Ranking nanobody variants against ribosomal silencing factor RsfS

The starting design is a nanobody that the model cannot place with confidence on its target, the ribosomal silencing factor RsfS from the PVC group of bacteria. All structures and binding outcomes here come from a structure prediction model, and none is measured.

Target sequence: MNDSNEKILNVIAQAIFDKKGSNILALDVRDVSTLTDYFVIAEGTVDRHVTSIASTILDAVKPLGLTPLHVEGKDGEWVIIDFGDILIHLFVPELREKYALESLFGKARIVDLVIDSSRKIPG

Starting design: EVQLLESGGGEVQPGGSLRLSCAASGFSFHIFDTHWYRQAPGKQREWVSTIDVVGGTDYAESVKGRFTISRDNAKNTLYLQMSSLRAEDTAVYYCARSFYGSSEIDVWGQGTLVTVKP

Predicted starting complex, target first:
């Protein structure tokens, strides 16, 4: 189970990185929340960039058999992707600062993400 | 589209009861704290009650013991059971959501009118 979640988180992080998303943070919230196991928070520069990152994530996890329970904000400056065990929040910088979700979980463990900066985007 | 739609408002006598509903759509209801607010004529909108994502509840002093907030995640619905209604409870009632653990309301409903007639 942990290896499977670790693989999924790294695929998500790689997709964000490949699409030039920034400030990528993954939190293990299992000890501080019952709502989900992991939080992923990242930024795009403008609404179109945020929605592009979201689409890239969805495409990247599809071969792993992962389909979201829900996607909110597809056309906006804030996208939430709910995979159940993993919640992803993508913001433009102004909204990330406004909602400050990472400060709500300041005691959560930070997940060490593995990102290959030399990797070409698949497909 | 993210929506919160209230229903169940109406006219009631003092001492009476009403149950408000708020139907949520277009989002993962279970990850949001949900709230009831109200606005009486000529007054500021005021907080009434909150139920958080793990079922913890809190109430304004003016309604404590008379109102009960609840939610049904399977039906994506928030409720407010109001009992022992008083003239001062007359208001438009709004449901609202916030990220869990946040006090920032990001979506409001349209409101439903509750009138307690003397």
């Amino acid at each position: 189970m942990n290896d499977s979640n670790e693989k999924i988180l790294n695929v998500i992080a790689q997709a964000i990185f490949d699409k030039k998303g920034s400030n990528i943070l993954a939190l293990d919230v299992r000890d501080v929340s019952t709502l989900t196991d992991y939080f992923v928070i990242a930024e795009g520069t403008v609404d179109r960039h945020v929605t592009s990152i979201a689409s890239t994530i969805l495409d990247a996890v599809k071969p792993l058999g992962l389909t979201p329970l829900h996607v909110e904000g597809k056309d906006g400056e804030w996208v939430i992707i709910d995979f159940g065990d993993i919640l992803i929040h993508l913001f433009v910088p102004e909204l990330r600062e406004k909602y400050a979700l990472e400060s709500l979980f300041g005691k959560a463990r930070i997940v060490d993400l593995v990102i290959d900066s030399s990797r070409k985007i698949p497909g | 589209e993210v929506q919160l739609l209230e229903s169940g408002g109406g006219e009631v006598q003092p001492g009476g009861s009403l149950r408000l509903s708020c139907a949520a759509s277009g989002f993962s209801f279970h990850i949001f704290d949900t709230h009831w607010y109200r606005q009486a004529p000529g007054k500021q909108r005021e907080w009434v009650s909150t139920i958080d994502v793990v079922g913890g509840t809190d109430y304004a002093e003016s309604v404590k013991g008379r109102f009960t907030i609840s939610r049904d995640n399977a039906k994506n619905t928030l409720y407010l059971q109001m009992s022992s209604l008083r003239a001062e409870d007359t208001a438009v009632y709004y449901c609202a959501r916030s990220f869990y653990g946040s006090s920032e309301i990001d979506v409001w409903g349209q409101g439903t009118l509750v009138t307690v007639k003397p």

Residues are numbered sequentially along each chain, without an antibody numbering scheme. Each candidate makes one binder mutation in the current lead, which at first is the starting design.

1. What does S28I do in CDR1, where the serine has no reliable contacts to go by? Prediction: The effect is negative, and the starting design stays. The isoleucine variant has no dependable pose either, so contacts cannot explain the result.

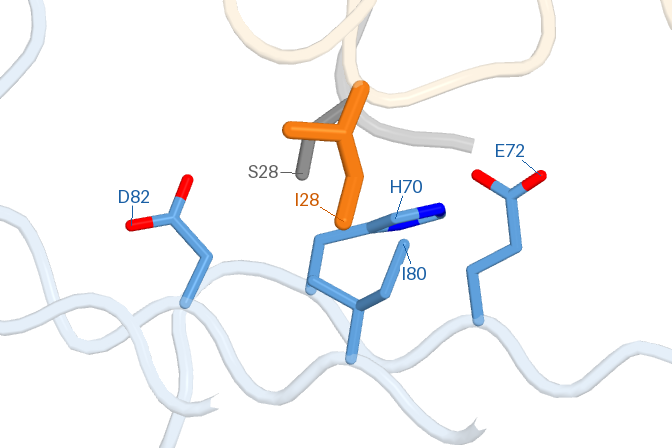
S28I near target H70, E72, I80 and D82, with the old side chain gray, the new one orange and target residues blue. Here and below, any dashes link polar atoms that lie close in one sampled model; the text follows the consensus of the predictions, so the two can differ.

2. Y100 in CDR3 also has no known partners. How does Y100W, with its larger ring system, fare? Prediction: This candidate is less likely to bind, by the model, and is set aside. Its placement remains uncertain, leaving the cause open.

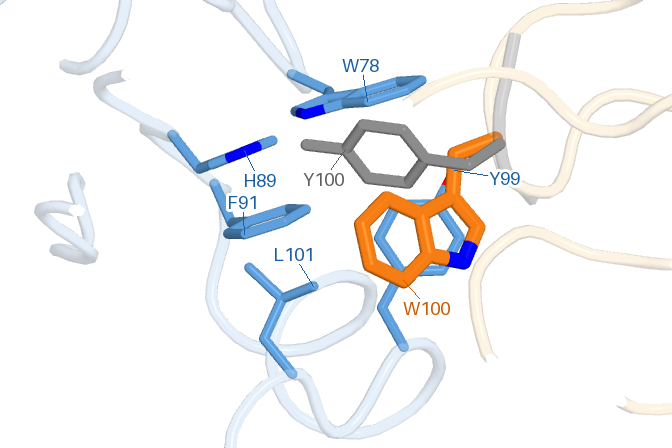
Y100W near target W78, H89, Y99 and L101, with the old binder laid onto the new pose.

3. What if the same tyrosine becomes a smaller, more polar ring through Y100H? Prediction: The mutation is expected to diminish binding and is dropped. Again there are no trustworthy contacts to interpret.

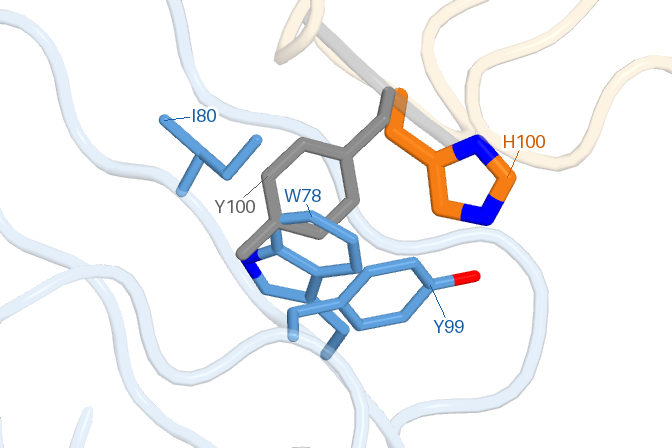
Y100H near target W78, I80 and Y99, with the old binder laid onto the new pose.

4. E104I replaces a CDR3 glutamate, whose contacts are unknown, with a branched hydrocarbon. What follows? Prediction: The modelled interface improves, and this candidate becomes the current lead. The binder now has a credible pose, with I104 resting against K98 and Y99 on a target helix. The tyrosine ring and the lysine's hydrocarbon stem probably suit a nonpolar neighbor, despite the charge at the lysine's tip.

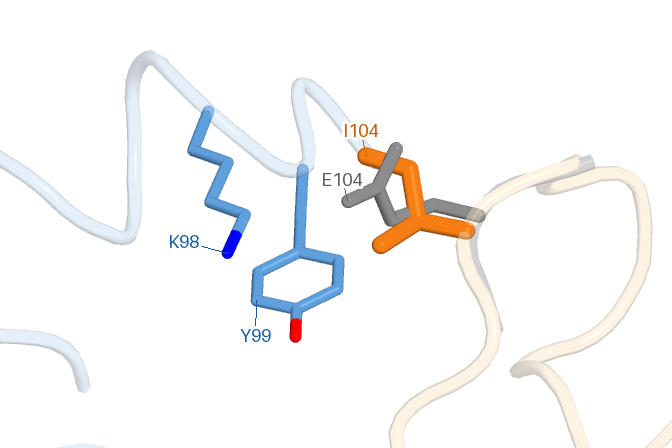
E104I beside target K98 and Y99.

5. In the current lead, F32 of CDR1 only grazes target E72 and I80. How does F32K, which brings a positive charge, compare? Prediction: It is far less likely to bind, by the model, and is discarded. The pose becomes unreliable, suggesting that any attraction to target E72 cannot make up for losing the ring.

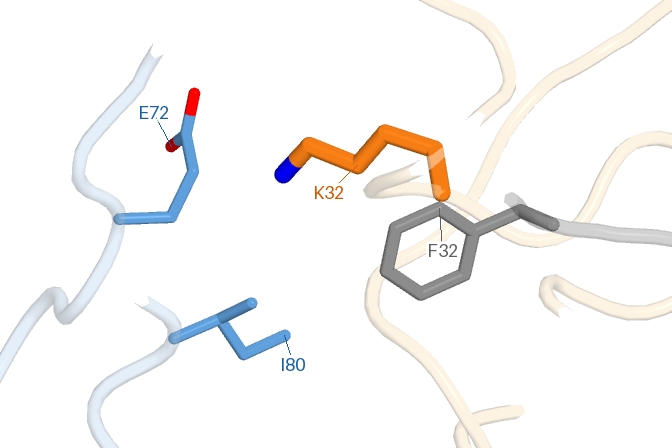
F32K with target E72 and I80.

6. H30 in CDR1 lightly brushes target L35 and D82. What is the effect of the nonpolar mutation H30L? Prediction: The modelled interface deteriorates sharply, so the current lead stands. No convincing pose remains. Leucine cannot form side-chain hydrogen bonds and may leave the acidic target D82 without a polar partner at this position.

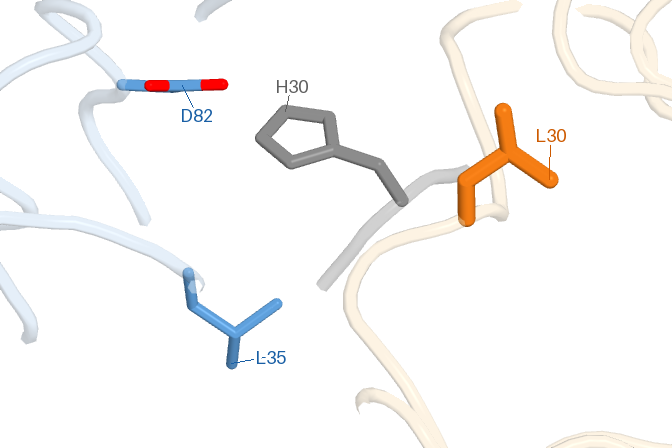
H30L near target L35 and D82, with the variant laid onto the earlier design's pose.

7. G26 in CDR1 has marginal contact with target H70. Does adding a side chain through G26N matter? Prediction: Modelled binding is essentially unchanged, and glycine stays. N26 makes a backbone hydrogen bond to target H70, while binder F99 gains contact with target L104 and loses it with W78. These shifts may cancel out.

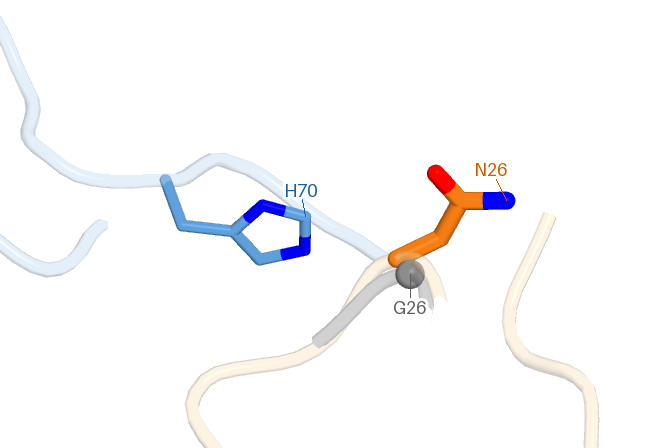
G26N beside target H70.

8. What happens when F32A trims the ring at the fringe of target E72 and I80 down to a methyl group? Prediction: The effect is strongly negative, and the mutation is rejected. The model can no longer place the binder reliably. Since alanine adds no charge, loss of the ring itself is the likely problem.

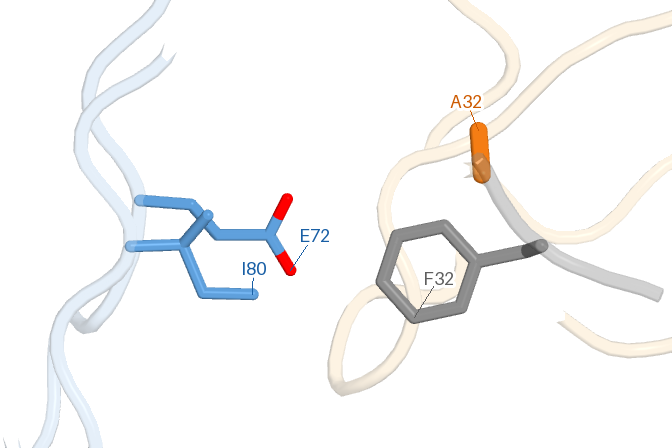
F32A with target E72 and I80.

9. H30R puts a long, positive side chain where histidine just reaches target L35 and D82. How does it rank? Prediction: It is expected to boost binding greatly, and joins E104I in the current lead. R30 forms a salt bridge with target D82 and a hydrogen bond to the backbone of target L35. Elsewhere, binder D106 settles against target Y99 and is no longer close to the like-charged target E72. Arginine's reach and charge probably serve D82 better than histidine or leucine can.

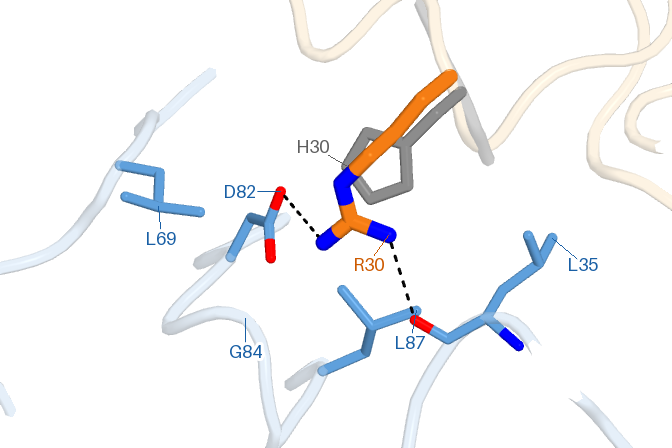
H30R among target L35, L69, D82, G84 and L87.

10. G101 in CDR3 skims target L104. What comes of stiffening the loop with G101P? Prediction: The modelled interface deteriorates badly, and glycine is retained. P101 does lie against target L104 and F105, but binder S28 loses its hydrogen bond to target D82, binder Y100 leaves target F105, and binder D106 leaves target Y99. Proline's restricted backbone seems to gain local packing at the expense of the wider fit.

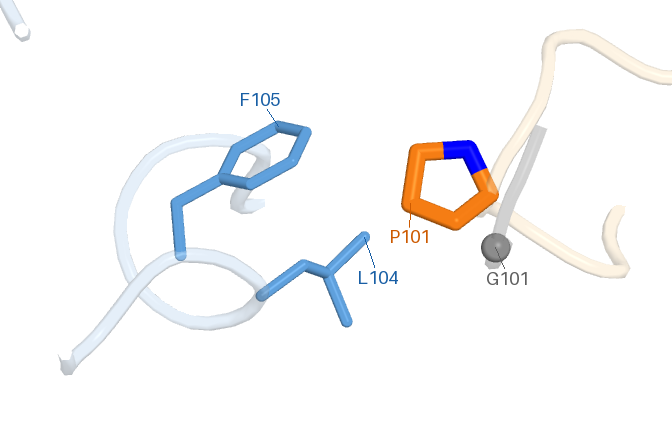
G101P beside target L104 and F105.

11. F99 in CDR3 sits against target F39, H89 and L101. How does the smaller, branched side chain of F99I do? Prediction: This candidate is more likely to bind, by the model, and becomes the current lead. I99 keeps target H89 and L101 and exchanges F39 for W78 and Y99, while binder Y100 picks up target F39 and L104. Binder D106 shifts from target Y99 back toward E72. Isoleucine may fit this largely hydrophobic surface while leaving its neighbor more room.

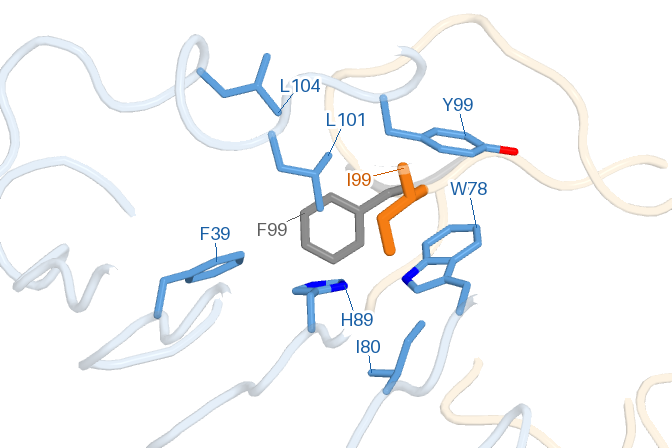
F99I among target F39, W78, H89, Y99, L101 and L104.

12. Binder F32 still makes only glancing contact with target E72 and I80. What does an arginine do here, in F32R? Prediction: The mutation is expected to diminish binding severely and is dropped. The pose is again uncertain, so a nearby acid is apparently not enough to make a position suit a positive charge.

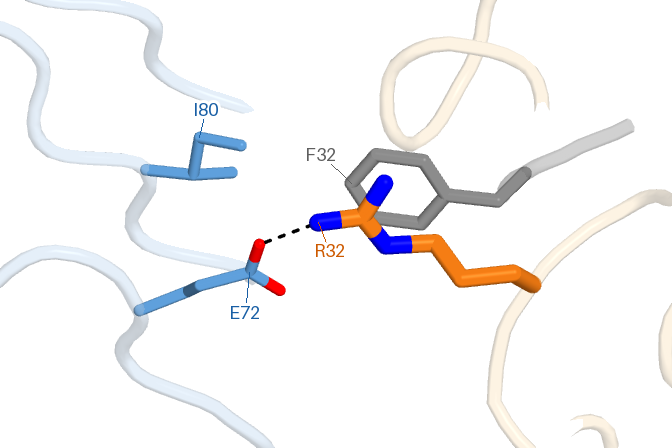
F32R with target E72 and I80.

13. Binder Y100 now nestles against target L35, F39, L104 and F105. How does Y100W fare in this setting? Prediction: The effect is negative, and tyrosine stays. W100 holds target L35, F39 and F105 but swaps L104 for L87. The bulkier ring may match the shape of this patch less well.

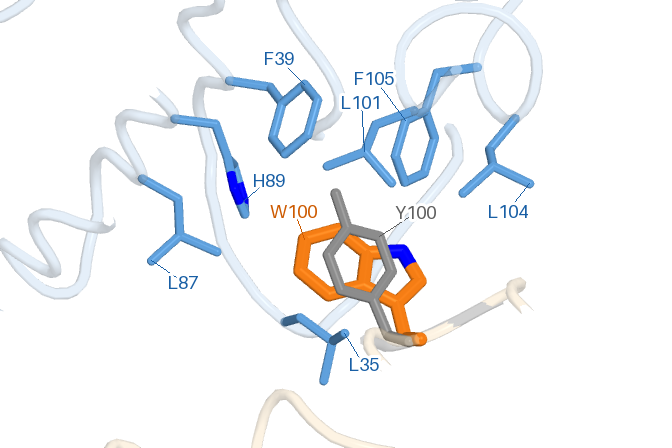
Y100W among target L35, F39, L87, L104 and F105.

14. D106 in CDR3 lies near target E72, another negative charge. What if D106F replaces it with an aromatic ring? Prediction: The candidate is less likely to bind, by the model, and is not kept. F106 meets target W78, but binder I99 loses target Y99. Disturbed packing may outweigh any relief from repulsion.

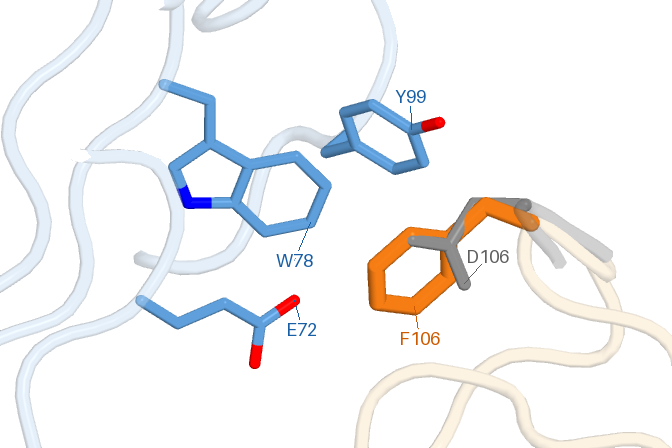
D106F with target E72, W78 and Y99.

15. Binder S28 rests against target D82 and forms a hydrogen bond with it. What does S28P do? Prediction: The modelled interface deteriorates greatly, leaving the current lead in place. The binder adopts a different pose, with P28 only brushing target W78 and Y99. Proline cannot donate a hydrogen bond and constrains the loop, either of which could explain the shift.

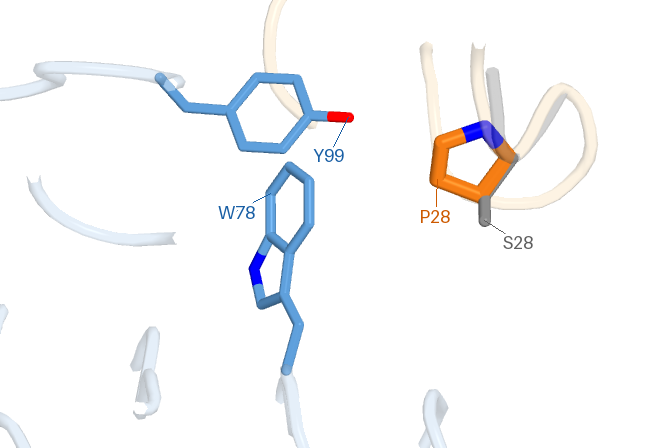
S28P near target W78 and Y99, with the old binder laid onto the new pose.

16. How does D106L compare, putting an aliphatic side chain in place of the acid near target E72? Prediction: The effect is strongly negative, and aspartate remains. L106 contacts target W78, while binder I104 loses target K98. As with phenylalanine, a hydrophobic residue here appears to unsettle other CDR3 contacts.

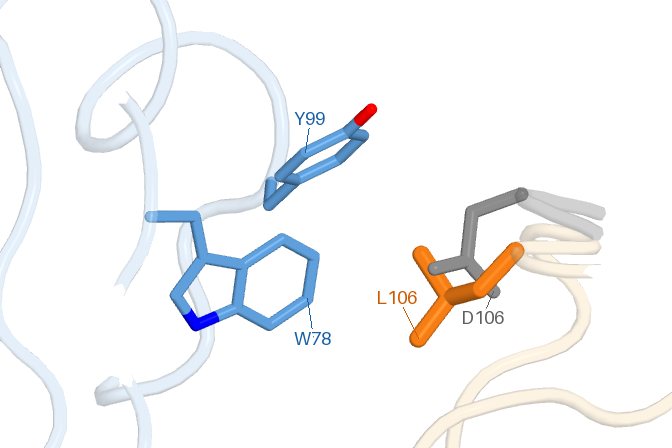
D106L with target W78 and Y99.

17. Binder I99 fits against target W78, H89, Y99 and L101. What is the result of I99P? Prediction: This candidate is much less likely to bind, by the model, and is set aside. P99 keeps those partners except H89, and binder Y100 loses target L104, although binder D106 regains target Y99. Proline probably fills the space less fully and bends the loop.

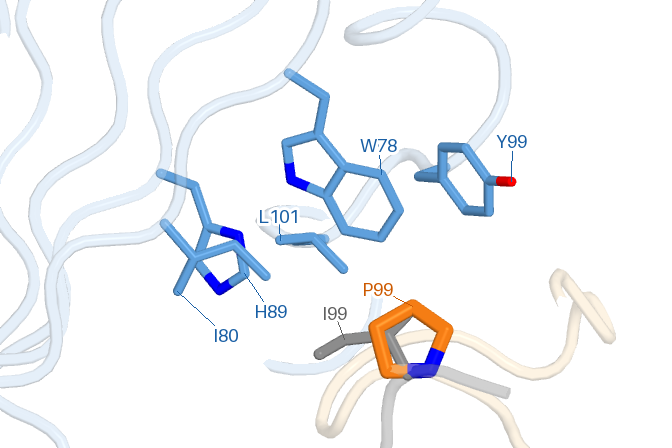
I99P among target W78, I80, H89, Y99 and L101.

18. F32L keeps a sizable hydrophobic side chain where phenylalanine grazes target E72 and I80. How does it fare? Prediction: It is expected to diminish binding sharply and is rejected. No reliable pose survives. The ring's faint contacts do not explain this sensitivity, but it may help hold the binder's loops in shape.

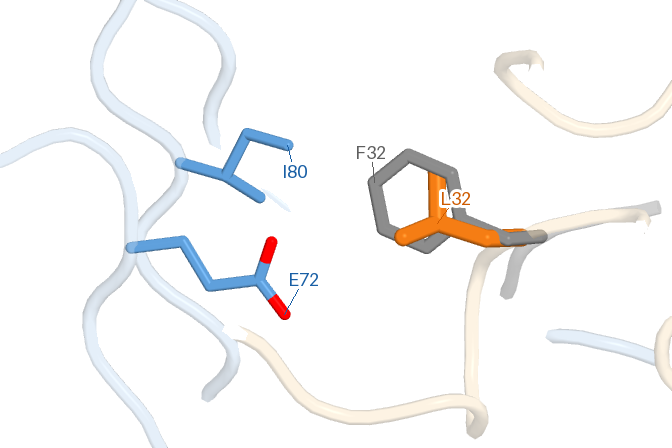
F32L with target E72 and I80.

The best design overall carries E104I, H30R and F99I. It has a confidently predicted interface and is far more likely to bind, by the model, than the start.

Final design: EVQLLESGGGEVQPGGSLRLSCAASGFSFRIFDTHWYRQAPGKQREWVSTIDVVGGTDYAESVKGRFTISRDNAKNTLYLQMSSLRAEDTAVYYCARSIYGSSIIDVWGQGTLVTVKP

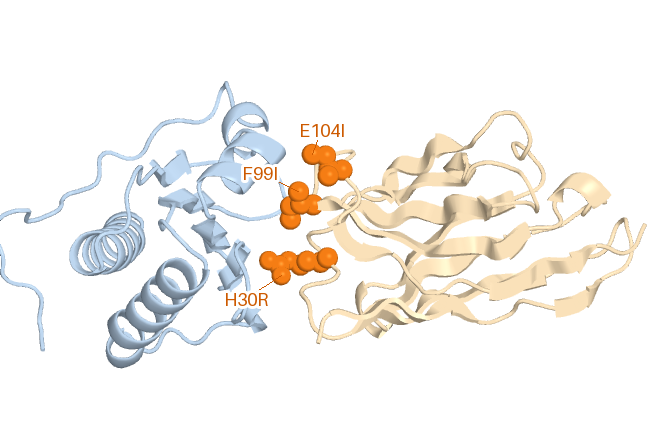
The final complex, with the target pale blue, the binder pale orange and the side chains from H30R, F99I and E104I as orange spheres.

The predictions favor a binder that covers the target's hydrophobic strand and helix surfaces with closely fitted side chains. In CDR3, that means branched I99 against target W78, H89, Y99 and L101, aromatic Y100 against target L35, F39, L104 and F105, and nonpolar I104 against target K98 and Y99. Binder I31 adds packing with target L35, I80 and L87, and binder V53 with L35, though neither is varied here.

They also favor polar partners for the target's acids. Target D82 takes a salt bridge from binder R30 and a hydrogen bond from the small S28. Target E72 pairs with binder R97 and touches binder V2, both also untested.

The predictions favor keeping binder F32 and D106, even though one hardly meets the target and the other sits by a like charge. They disfavor proline at binder positions 28, 99 and 101, the hydrophobic replacements tried at 28, 30 and 106, and tryptophan or histidine in place of Y100.